# Designing an antibody against the BRWD1 bromodomain

How do you grip a surface that is mostly loop and heavily charged? This site on the bromodomain of human Bromodomain and WD repeat-containing protein 1 (BRWD1) mixes acidic side chains with a few hydrophobic ones. Covering a carboxylate strips away its water, so a binder has to offer something in return.

The structures and binding effects below may be plausible, but all are computed rather than measured.

Target sequence: YVESNWKKQCKELVNLIFQCEDSEPFRQPVDLVEYPDYRDIIDTPMDFGTVRETLDAGNYDSPLEFCKDIRLIFSNAKAYTPNKRSKIYSMTLRLSALFEEKMKKI

Starting Fv: VH: QITLKESGPTLVKPTQTLTLTCTVSGFSLTDYNVHWIRQPPGKALEWLGVISKSDAKLYNAAFMSRLTITKDNSKNQVVLTMNNMDPVDTATYYCARAESGTQELAYWGQGTLVTVSS VL: DIQMTQSPSSLSASVGDRVTITCKASQDIRNSLAWYQQKPGKAPKLLIYDASKLHTGVPDRFSGSGYGTDFTFTISSLQPEDIATYFCQQVYDLNFTFGQGTKLEIK

Folding the sequences together gives this model.
């Protein structure tokens, strides 16, 4: 049985991510008015704010579901901004590395 | 205390251009999106368009040929211009503020009824 | 465009009744749905956002549920001041479409 306190650990990880400057573009849903072609490219929007709300509401049944949403944030960012030299792409890579490192311990 | 207030003419003749001003207080137009919505008497709400915090503009396709939304951040004003008014455009016109990052409308103006009649 | 269909278009109920209104989206909008109350002569008032979250100051007799395409709005015990028209709105994708409304009356 997976440890029952994983929700607390995931909440702490999300709080850490929100304190990272690299998370700033991903803390709320992408504003479709600012980026009107976003949904032409991205099927399922996701952001750290939505993840935190879902976690706080108890709407994740497992740490796997939490991880899928976090990884979706990163894959969406790469798909919408595929230029590997962009600031957004590099922020995504650094934050993804931090996330995967911390998530191993949960 | 966040407020929005619509002002402008209440009577417009067919073919004339409607100009409505939404004056906002308690927040900066550089931080939030503002929407325009209308409601014909006794009918459903109809989304018209939005101007973003960074001046991007989107319009309902049914109106985009005759609709313009602009703003002046220093005057706290958002302006709706609609050309070639017709009696079917008679409605109460609202401006409303979206929340950050999402578009639910928590703050609405009181609305202004615009009658299009000869 | 995502179309929003409310049912019923009108209903009549007694004080104390449980009232249920549904809203169906033409495509998956996840939880990106808001519910509004509009009293005659007044602007709409946001009641519920993210399909199920009560906006600040909204009585807890109001609730919402749903995910994807099928959404439900409930008043657990109808009060006289709840006479209004209720609208859903999708805020998931462009045009931010409203439902056609449900007019609620007291018997």
């Amino acid at each position: 049985y997976v440890e029952s306190n994983w929700k607390k650990q995931c909440k702490e990880l999300v709080n850490l991510i929100f304190q990272c400057e690299d998370s700033e573009p991903f803390r709320q849903p992408v504003d479709l008015v600012e980026y009107p072609d976003y949904r032409d490219i991205i099927d399922t929007p996701m952001d750290f704010g939505t993840v935190r709300e879902t976690l706080d509401a108890g709407n994740y049944d497992s740490p796997l579901e939490f991880c899928k949403d976090i990884r979706l944030i990163f894959s969406n960012a790469k798909a919408y901004t595929p230029n590997k030299r962009s600031k957004i792409y590099s922020m995504t890579l650094r934050l993804s590395a931090l996330f995967e490192e911390k998530m191993k311990k949960i | 205390q966040i407020t929005l207030k619509e002002s402008g003419p209440t009577l417009v003749k067919p073919t004339q251009t409607l100009t409505l001003t939404c004056t906002v207080s308690g927040f900066s137009l550089t931080d939030y999106n503002v929407h325009w919505i209308r409601q014909p008497p006794g009918k459903a709400l109809e989304w018209l368009g939005v101007i973003s915090k960074s001046d991007a503009k989107l319009y309902n396709a049914a109106f985009m040929s005759r609709l313009t939304i602009t703003k002046d951040n220093s005057k706290n004003q958002v302006v709706l211009t609609m050309n070639n008014m017709d009696p079917v455009d008679t409605a109460t016109y609202y401006c409303a503020r979206a929340e950050s990052g999402t578009q639910e409308l928590a703050y609405w103006g009181q609305g202004t009824l615009v009658t299009v009649s000869s | 465009d995502i179309q929003m269909t409310q049912s019923p278009s009108s209903l009549s109920a007694s004080v104390g009744d449980r009232v249920t209104i549904t809203c169906k989206a033409s495509q998956d909008i996840r939880n990106s749905l808001a519910w509004y109350q509009q009293k005659p002569g007044k602007a709409p008032k946001l009641l519920i956002y993210d399909a199920s979250k009560l906006h600040t100051g909204v009585p807890d007799r109001f609730s919402g549920s749903g995910y994807g395409t099928d959404f439900t709005f409930t008043i657990s015990s109808l009060q006289p001041e709840d006479i209004a028209t209720y609208f859903c709105q999708q805020v998931y994708d462009l045009n931010f479409t409203f439902g056609q409304g449900t007019k609620l009356e007291i018997k």

Numbering is sequential along each chain, and binder residues are labelled VH or VL. The baseline is the best design so far.

## 1. VH S54N

VH S54N ranks better than the start and becomes the baseline. The starting Fv has no reliable placement, whereas VH N54 rests against target E34 and hydrogen-bonds to it, with backbone participation. An amide suits a carboxylate, which may help settle CDR-H2.

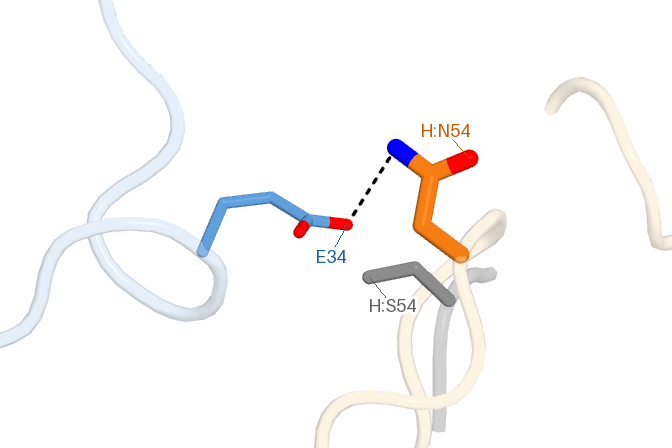
VH S54N beside target E34, with the old side chain gray, the new one orange and target residues blue. Here and below, any dashes link polar atoms that lie close in one sampled model; only those that persist from model to model count as bonds in the text.

## 2. VH N33R + S52N + S100L, VL Y92D

This combination ranks far worse, with no convincing binding mode. In the baseline, VH N33, VH S52 and VL Y92 hydrogen-bond to target D31, E34 and R39, respectively. Disturbing any of these could be responsible.

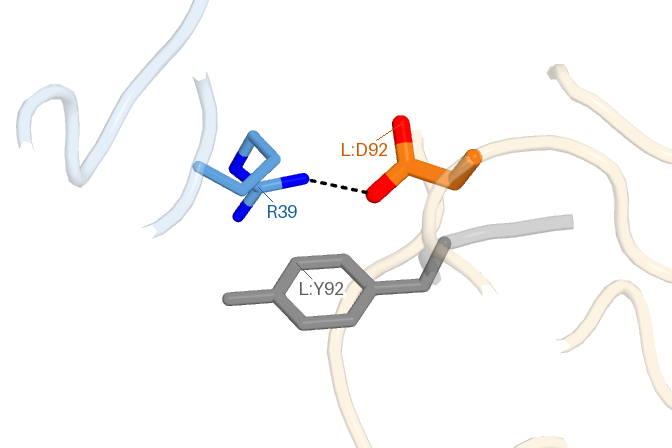
VL Y92D with target R39.

## 3. VH S52A + T102Y, VL K53Y

The predicted effect is neutral, so the baseline stays. VH A52 still touches target V33 but loses E34, while VL Y53 gives up a salt bridge to target E53 for contacts with A57 and N59. New salt bridges, from VH K53 to target E34 and VL R30 to target D43, may compensate.

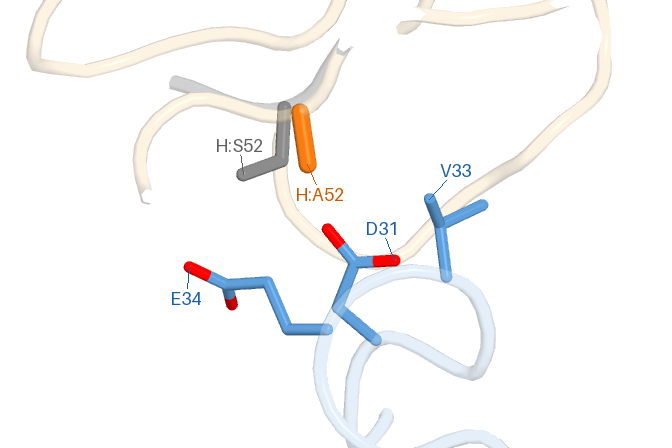
VH S52A with target D31, V33 and E34.

## 4. VH V50Y + S52V + Q103S

The modelled interface deteriorates sharply, leaving the orientation uncertain. VH V50 and S52 both sit against target V33 in the baseline, so larger replacements may crowd it. Shortening VH Q103 could also sacrifice its hydrogen bond to target D31.

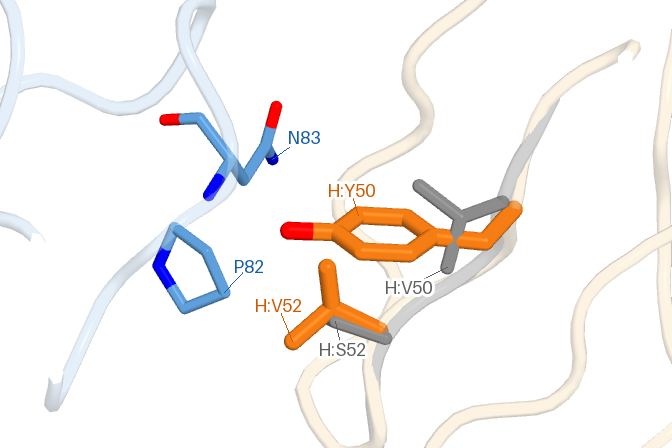
VH V50Y + S52V with target P82 and N83, the baseline overlaid on the variant's pose.

## 5. VH V50Y + S52L, VL R30Y + L94F

These substitutions are expected to hurt badly. No dependable complex emerges, possibly again through crowding around target V33. The variant also replaces VL R30, which hydrogen-bonds to the backbone of target D43.

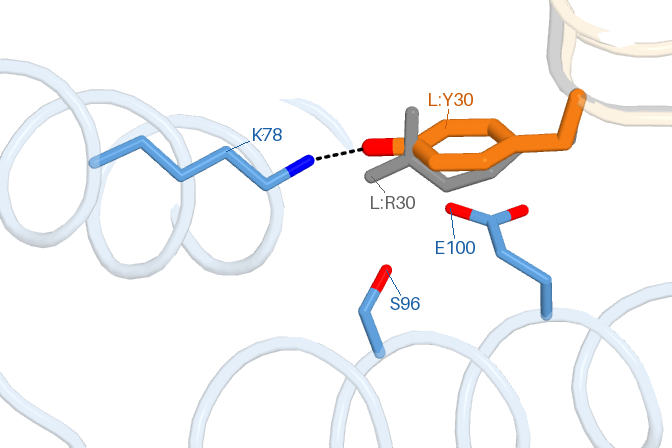
VL R30Y with target K78, S96 and E100, baseline overlaid.

## 6. VH S52V + A56R + L58F, VL R30N

The predicted effect is strongly negative, and the placement becomes unreliable. All the replaced VH residues touch target V33 in the baseline, and all grow, suggesting too much bulk around that valine.

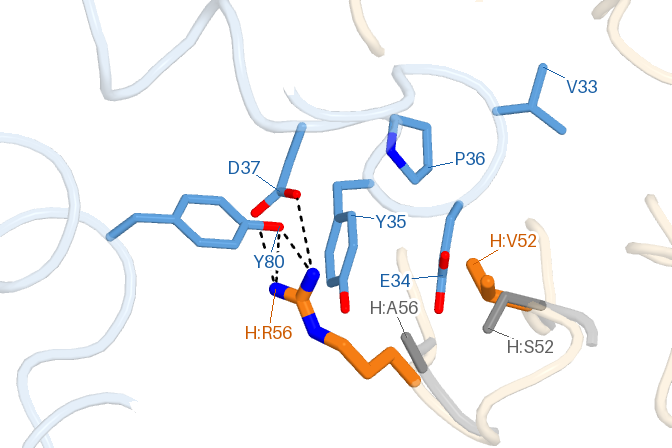
VH S52V + A56R with target V33 through D37, baseline overlaid.

## 7. VH K53N + T102Y, VL K53R + Y92W

This variant ranks about the same and is not kept. VL R53 preserves the salt bridge to target E53, VL W92 still lies against target R39, and VH Y102 still meets target P29. Some like-charge proximity disappears, without evident net benefit.

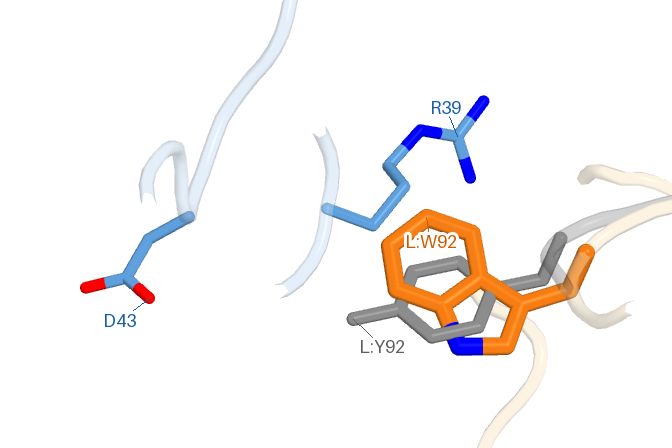
VL Y92W with target R39 and D43.

## 8. VH S52Y + Q103K, VL R30Y + Y92D

The design ranks far worse and cannot be placed with confidence. Every replaced residue makes a hydrogen bond to the target in the baseline. Lost bonds or the bulk of VH Y52 could explain the result.

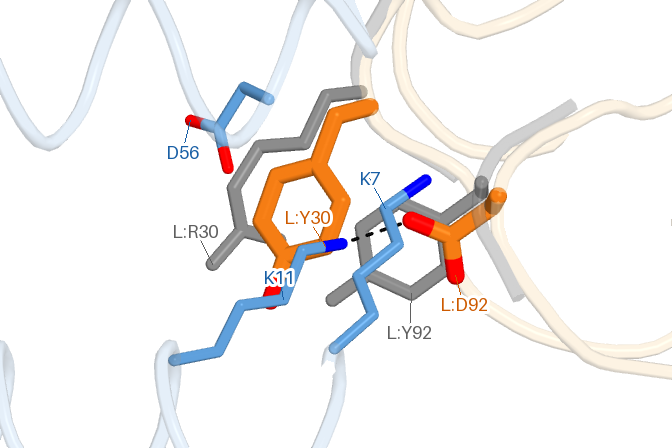
VL Y92D + R30Y with target K7, K11 and D56, baseline overlaid.

## 9. VH L58Q + G101S + E104Y, VL F96L

The modelled interface improves, and the whole set carries forward. Where VH G101 only grazes the target loop, serine packs against target Q28 and D31 and hydrogen-bonds to the P29 backbone. VH Q58 stays on target V33, and VL L94 gains contact with target L32 and V33.

Neither VH 104 nor VL 96 makes steady contact before or after. The serine is therefore an attractive explanation, although it is not tested alone here.

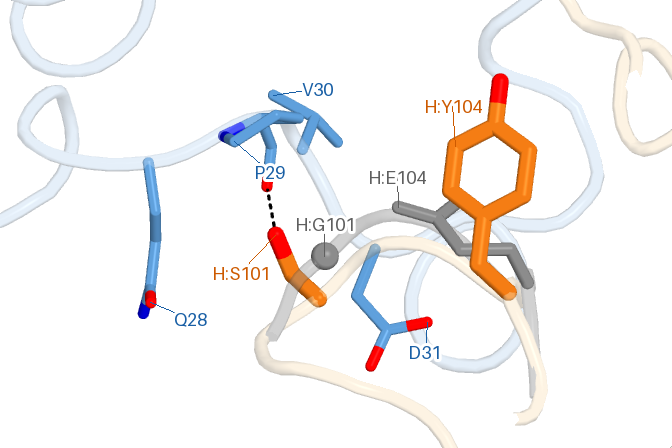
VH G101S + E104Y with target Q28 through D31.

## 10. VH S52L

On its own, VH S52L is expected to hurt severely. Serine fits against target V33 while hydrogen-bonding to E34; with leucine, no credible pose remains. Since alanine also lacks that bond yet is tolerated in variant 3, size is the likelier problem.

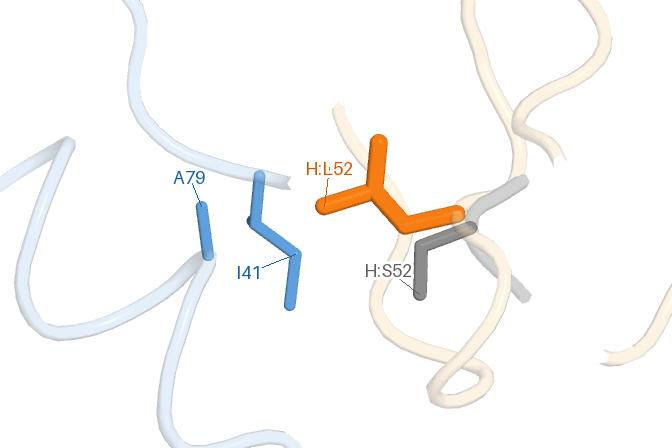
VH S52L with target I41 and A79, baseline overlaid.

## 11. VH S101Y

VH S101Y ranks worse. Tyrosine keeps contact with target Q28 but loses the D31 packing and the bond to the P29 backbone. Neighbouring VH T102 and Q103 lose contacts too, suggesting that the ring keeps CDR-H3 from sitting closely.

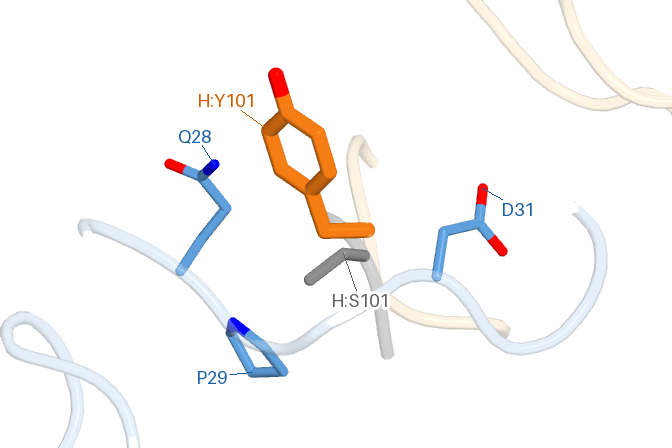
VH S101Y with target Q28, P29 and D31.

## 12. VH N33L + K53F + Q103H, VL R30K

Here the modelled interface deteriorates greatly, with no trustworthy arrangement left. VH N33 and Q103 hydrogen-bond to target D31 in the baseline. Replacing those amides while removing a positive charge may leave the acidic loop poorly matched.

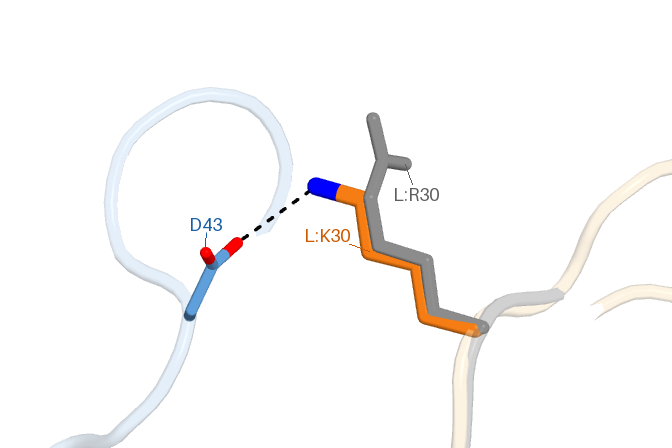
VL R30K with target D43, baseline overlaid.

## 13. VH N33H + K53M + Q103Y

The predicted effect is again strongly negative, and the pose uncertain. The same VH positions change, now with VL untouched. That supports a need for compact polar groups or positive charge near target D31, without identifying which position matters.

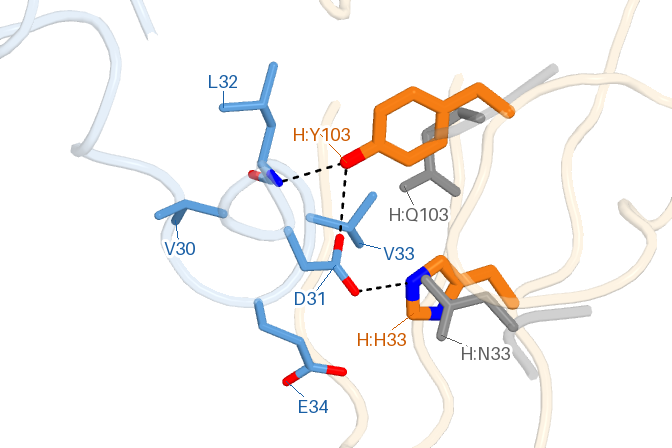
VH N33H + Q103Y with target V30 through E34.

## 14. VH N54R + A56V, VL R30K + L96F

The ranking hardly moves, so the baseline stands. VH R54 forms a salt bridge with target E34, as does VL K30 with target D43. VL F96 picks up target L32 and V33 as VL L94 loses them. The added ion pairs may do little more than repay their desolvation cost.

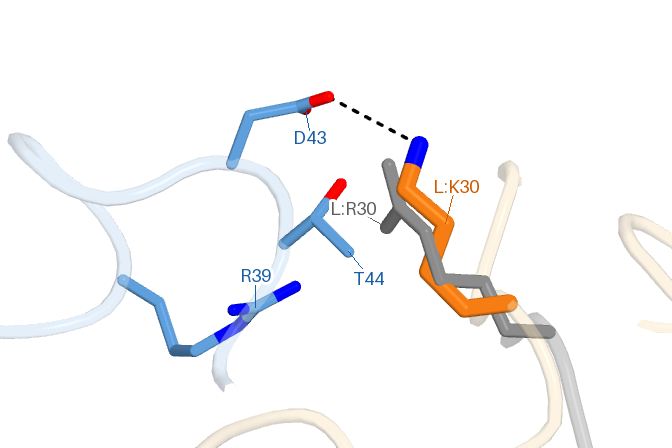
VL R30K with target R39, D43 and T44.

## 15. VH A56V + A98Q + S100L, VL L94V

This set is expected neither to help nor to hurt, and is dropped. VH Q98 gains a hydrogen bond to target D31, but VH 100 loses its bond to target Q28, and VH S101 its bond to the target P29 backbone. The changes plausibly cancel.

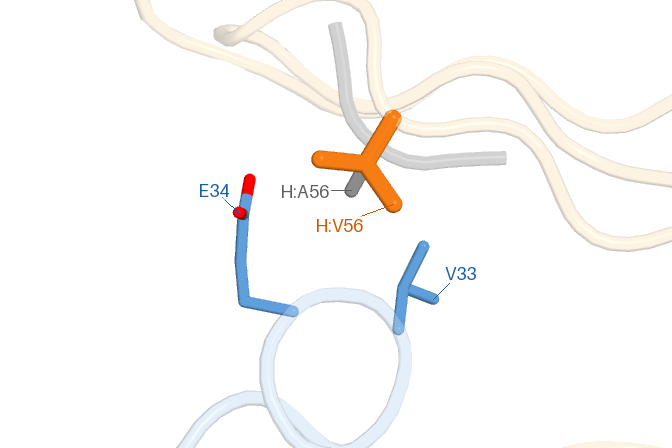
VH A56V with target V33 and E34.

## 16. VH S52Y + S100M + Q103F

This variant ranks far worse and has no well-defined binding mode. Bulkier side chains replace the hydrogen-bond partners of target E34, Q28 and D31. Given variant 10, enlarging VH 52 might be enough to explain it.

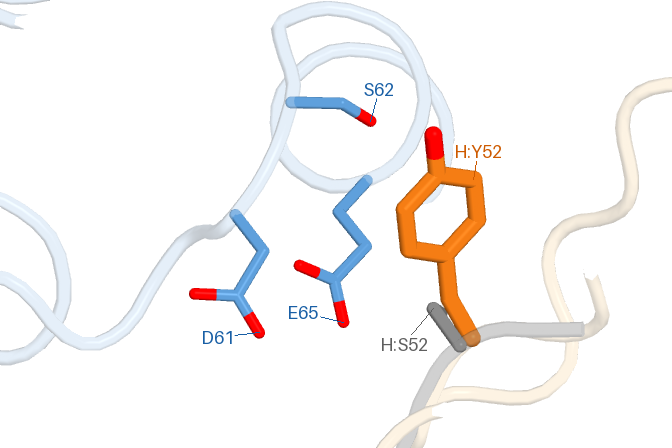
VH S52Y with target D61, S62 and E65, baseline overlaid.

## 17. VH S100L, VL R30K + L94V

The predicted effect is slightly positive, and the set is kept. VL R30 sits near the like-charged target R39; lysine avoids this and trades a bond to the target D43 backbone for a salt bridge. VL V94 retains the packing against target L32 and V33.

VH S101 takes over hydrogen bonding to target Q28 from VH 100, and VH K53 pairs with target D31 as VH Q103 lets go. Each substitution also appears in a neutral variant, so none earns sole credit.

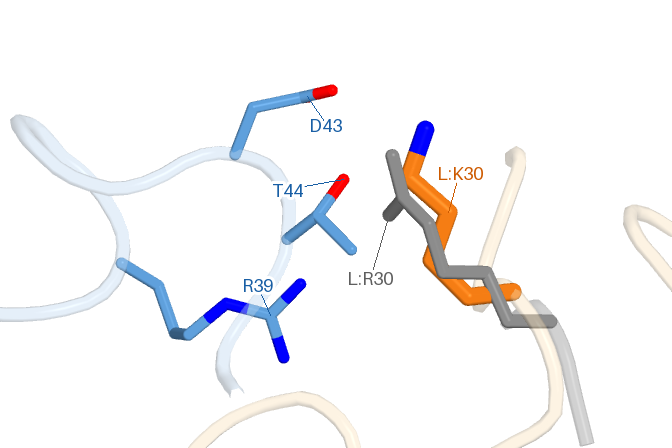
VL R30K with target R39, D43 and T44.

## The resulting design

Variant 17 is the overall best: VH: QITLKESGPTLVKPTQTLTLTCTVSGFSLTDYNVHWIRQPPGKALEWLGVISKNDAKQYNAAFMSRLTITKDNSKNQVVLTMNNMDPVDTATYYCARAELSTQYLAYWGQGTLVTVSS VL: DIQMTQSPSSLSASVGDRVTITCKASQDIKNSLAWYQQKPGKAPKLLIYDASKLHTGVPDRFSGSGYGTDFTFTISSLQPEDIATYFCQQVYDVNLTFGQGTKLEIK

It carries VH S54N + L58Q + S100L + G101S + E104Y and VL R30K + L94V + F96L. It ranks far better than the start, with moderate confidence in its predicted interface.

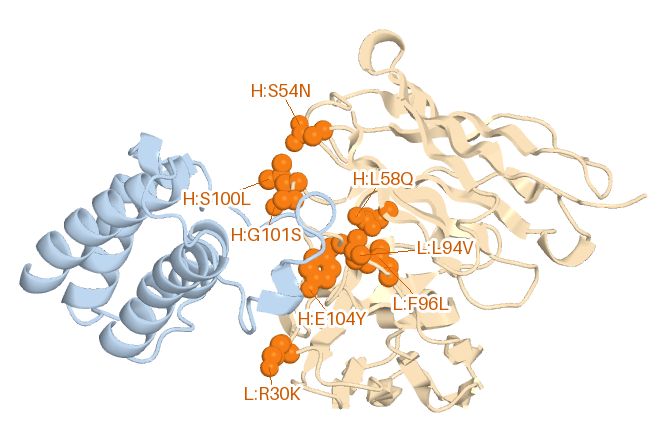
The whole final complex, target pale blue and binder pale orange, with side chains that differ from the start as orange spheres.

## What this target wants

The predictions favor close packing around the target's hydrophobic loop residues, bordered by partners for its acids. VH V50, S52, A56 and Q58 join VL V94 around target V33. VH N54, the only substitution shown to improve the ranking alone, offers an amide to target E34, while VH N33 and K53 give target D31 a hydrogen bond and a countercharge. A small polar side chain at VH 101 suits target Q28 and P29.

On VL, the models favor positive side chains at 30 and 53, facing target D43 and E53, and an aromatic at 92 against target R39.

Above all, they argue against anything larger than serine at VH 52. They also disfavor tyrosine at VH 101 and replacing VH N33, K53 and Q103 together. Extra salt bridges do not reliably improve predicted binding, so preserve the close fit first.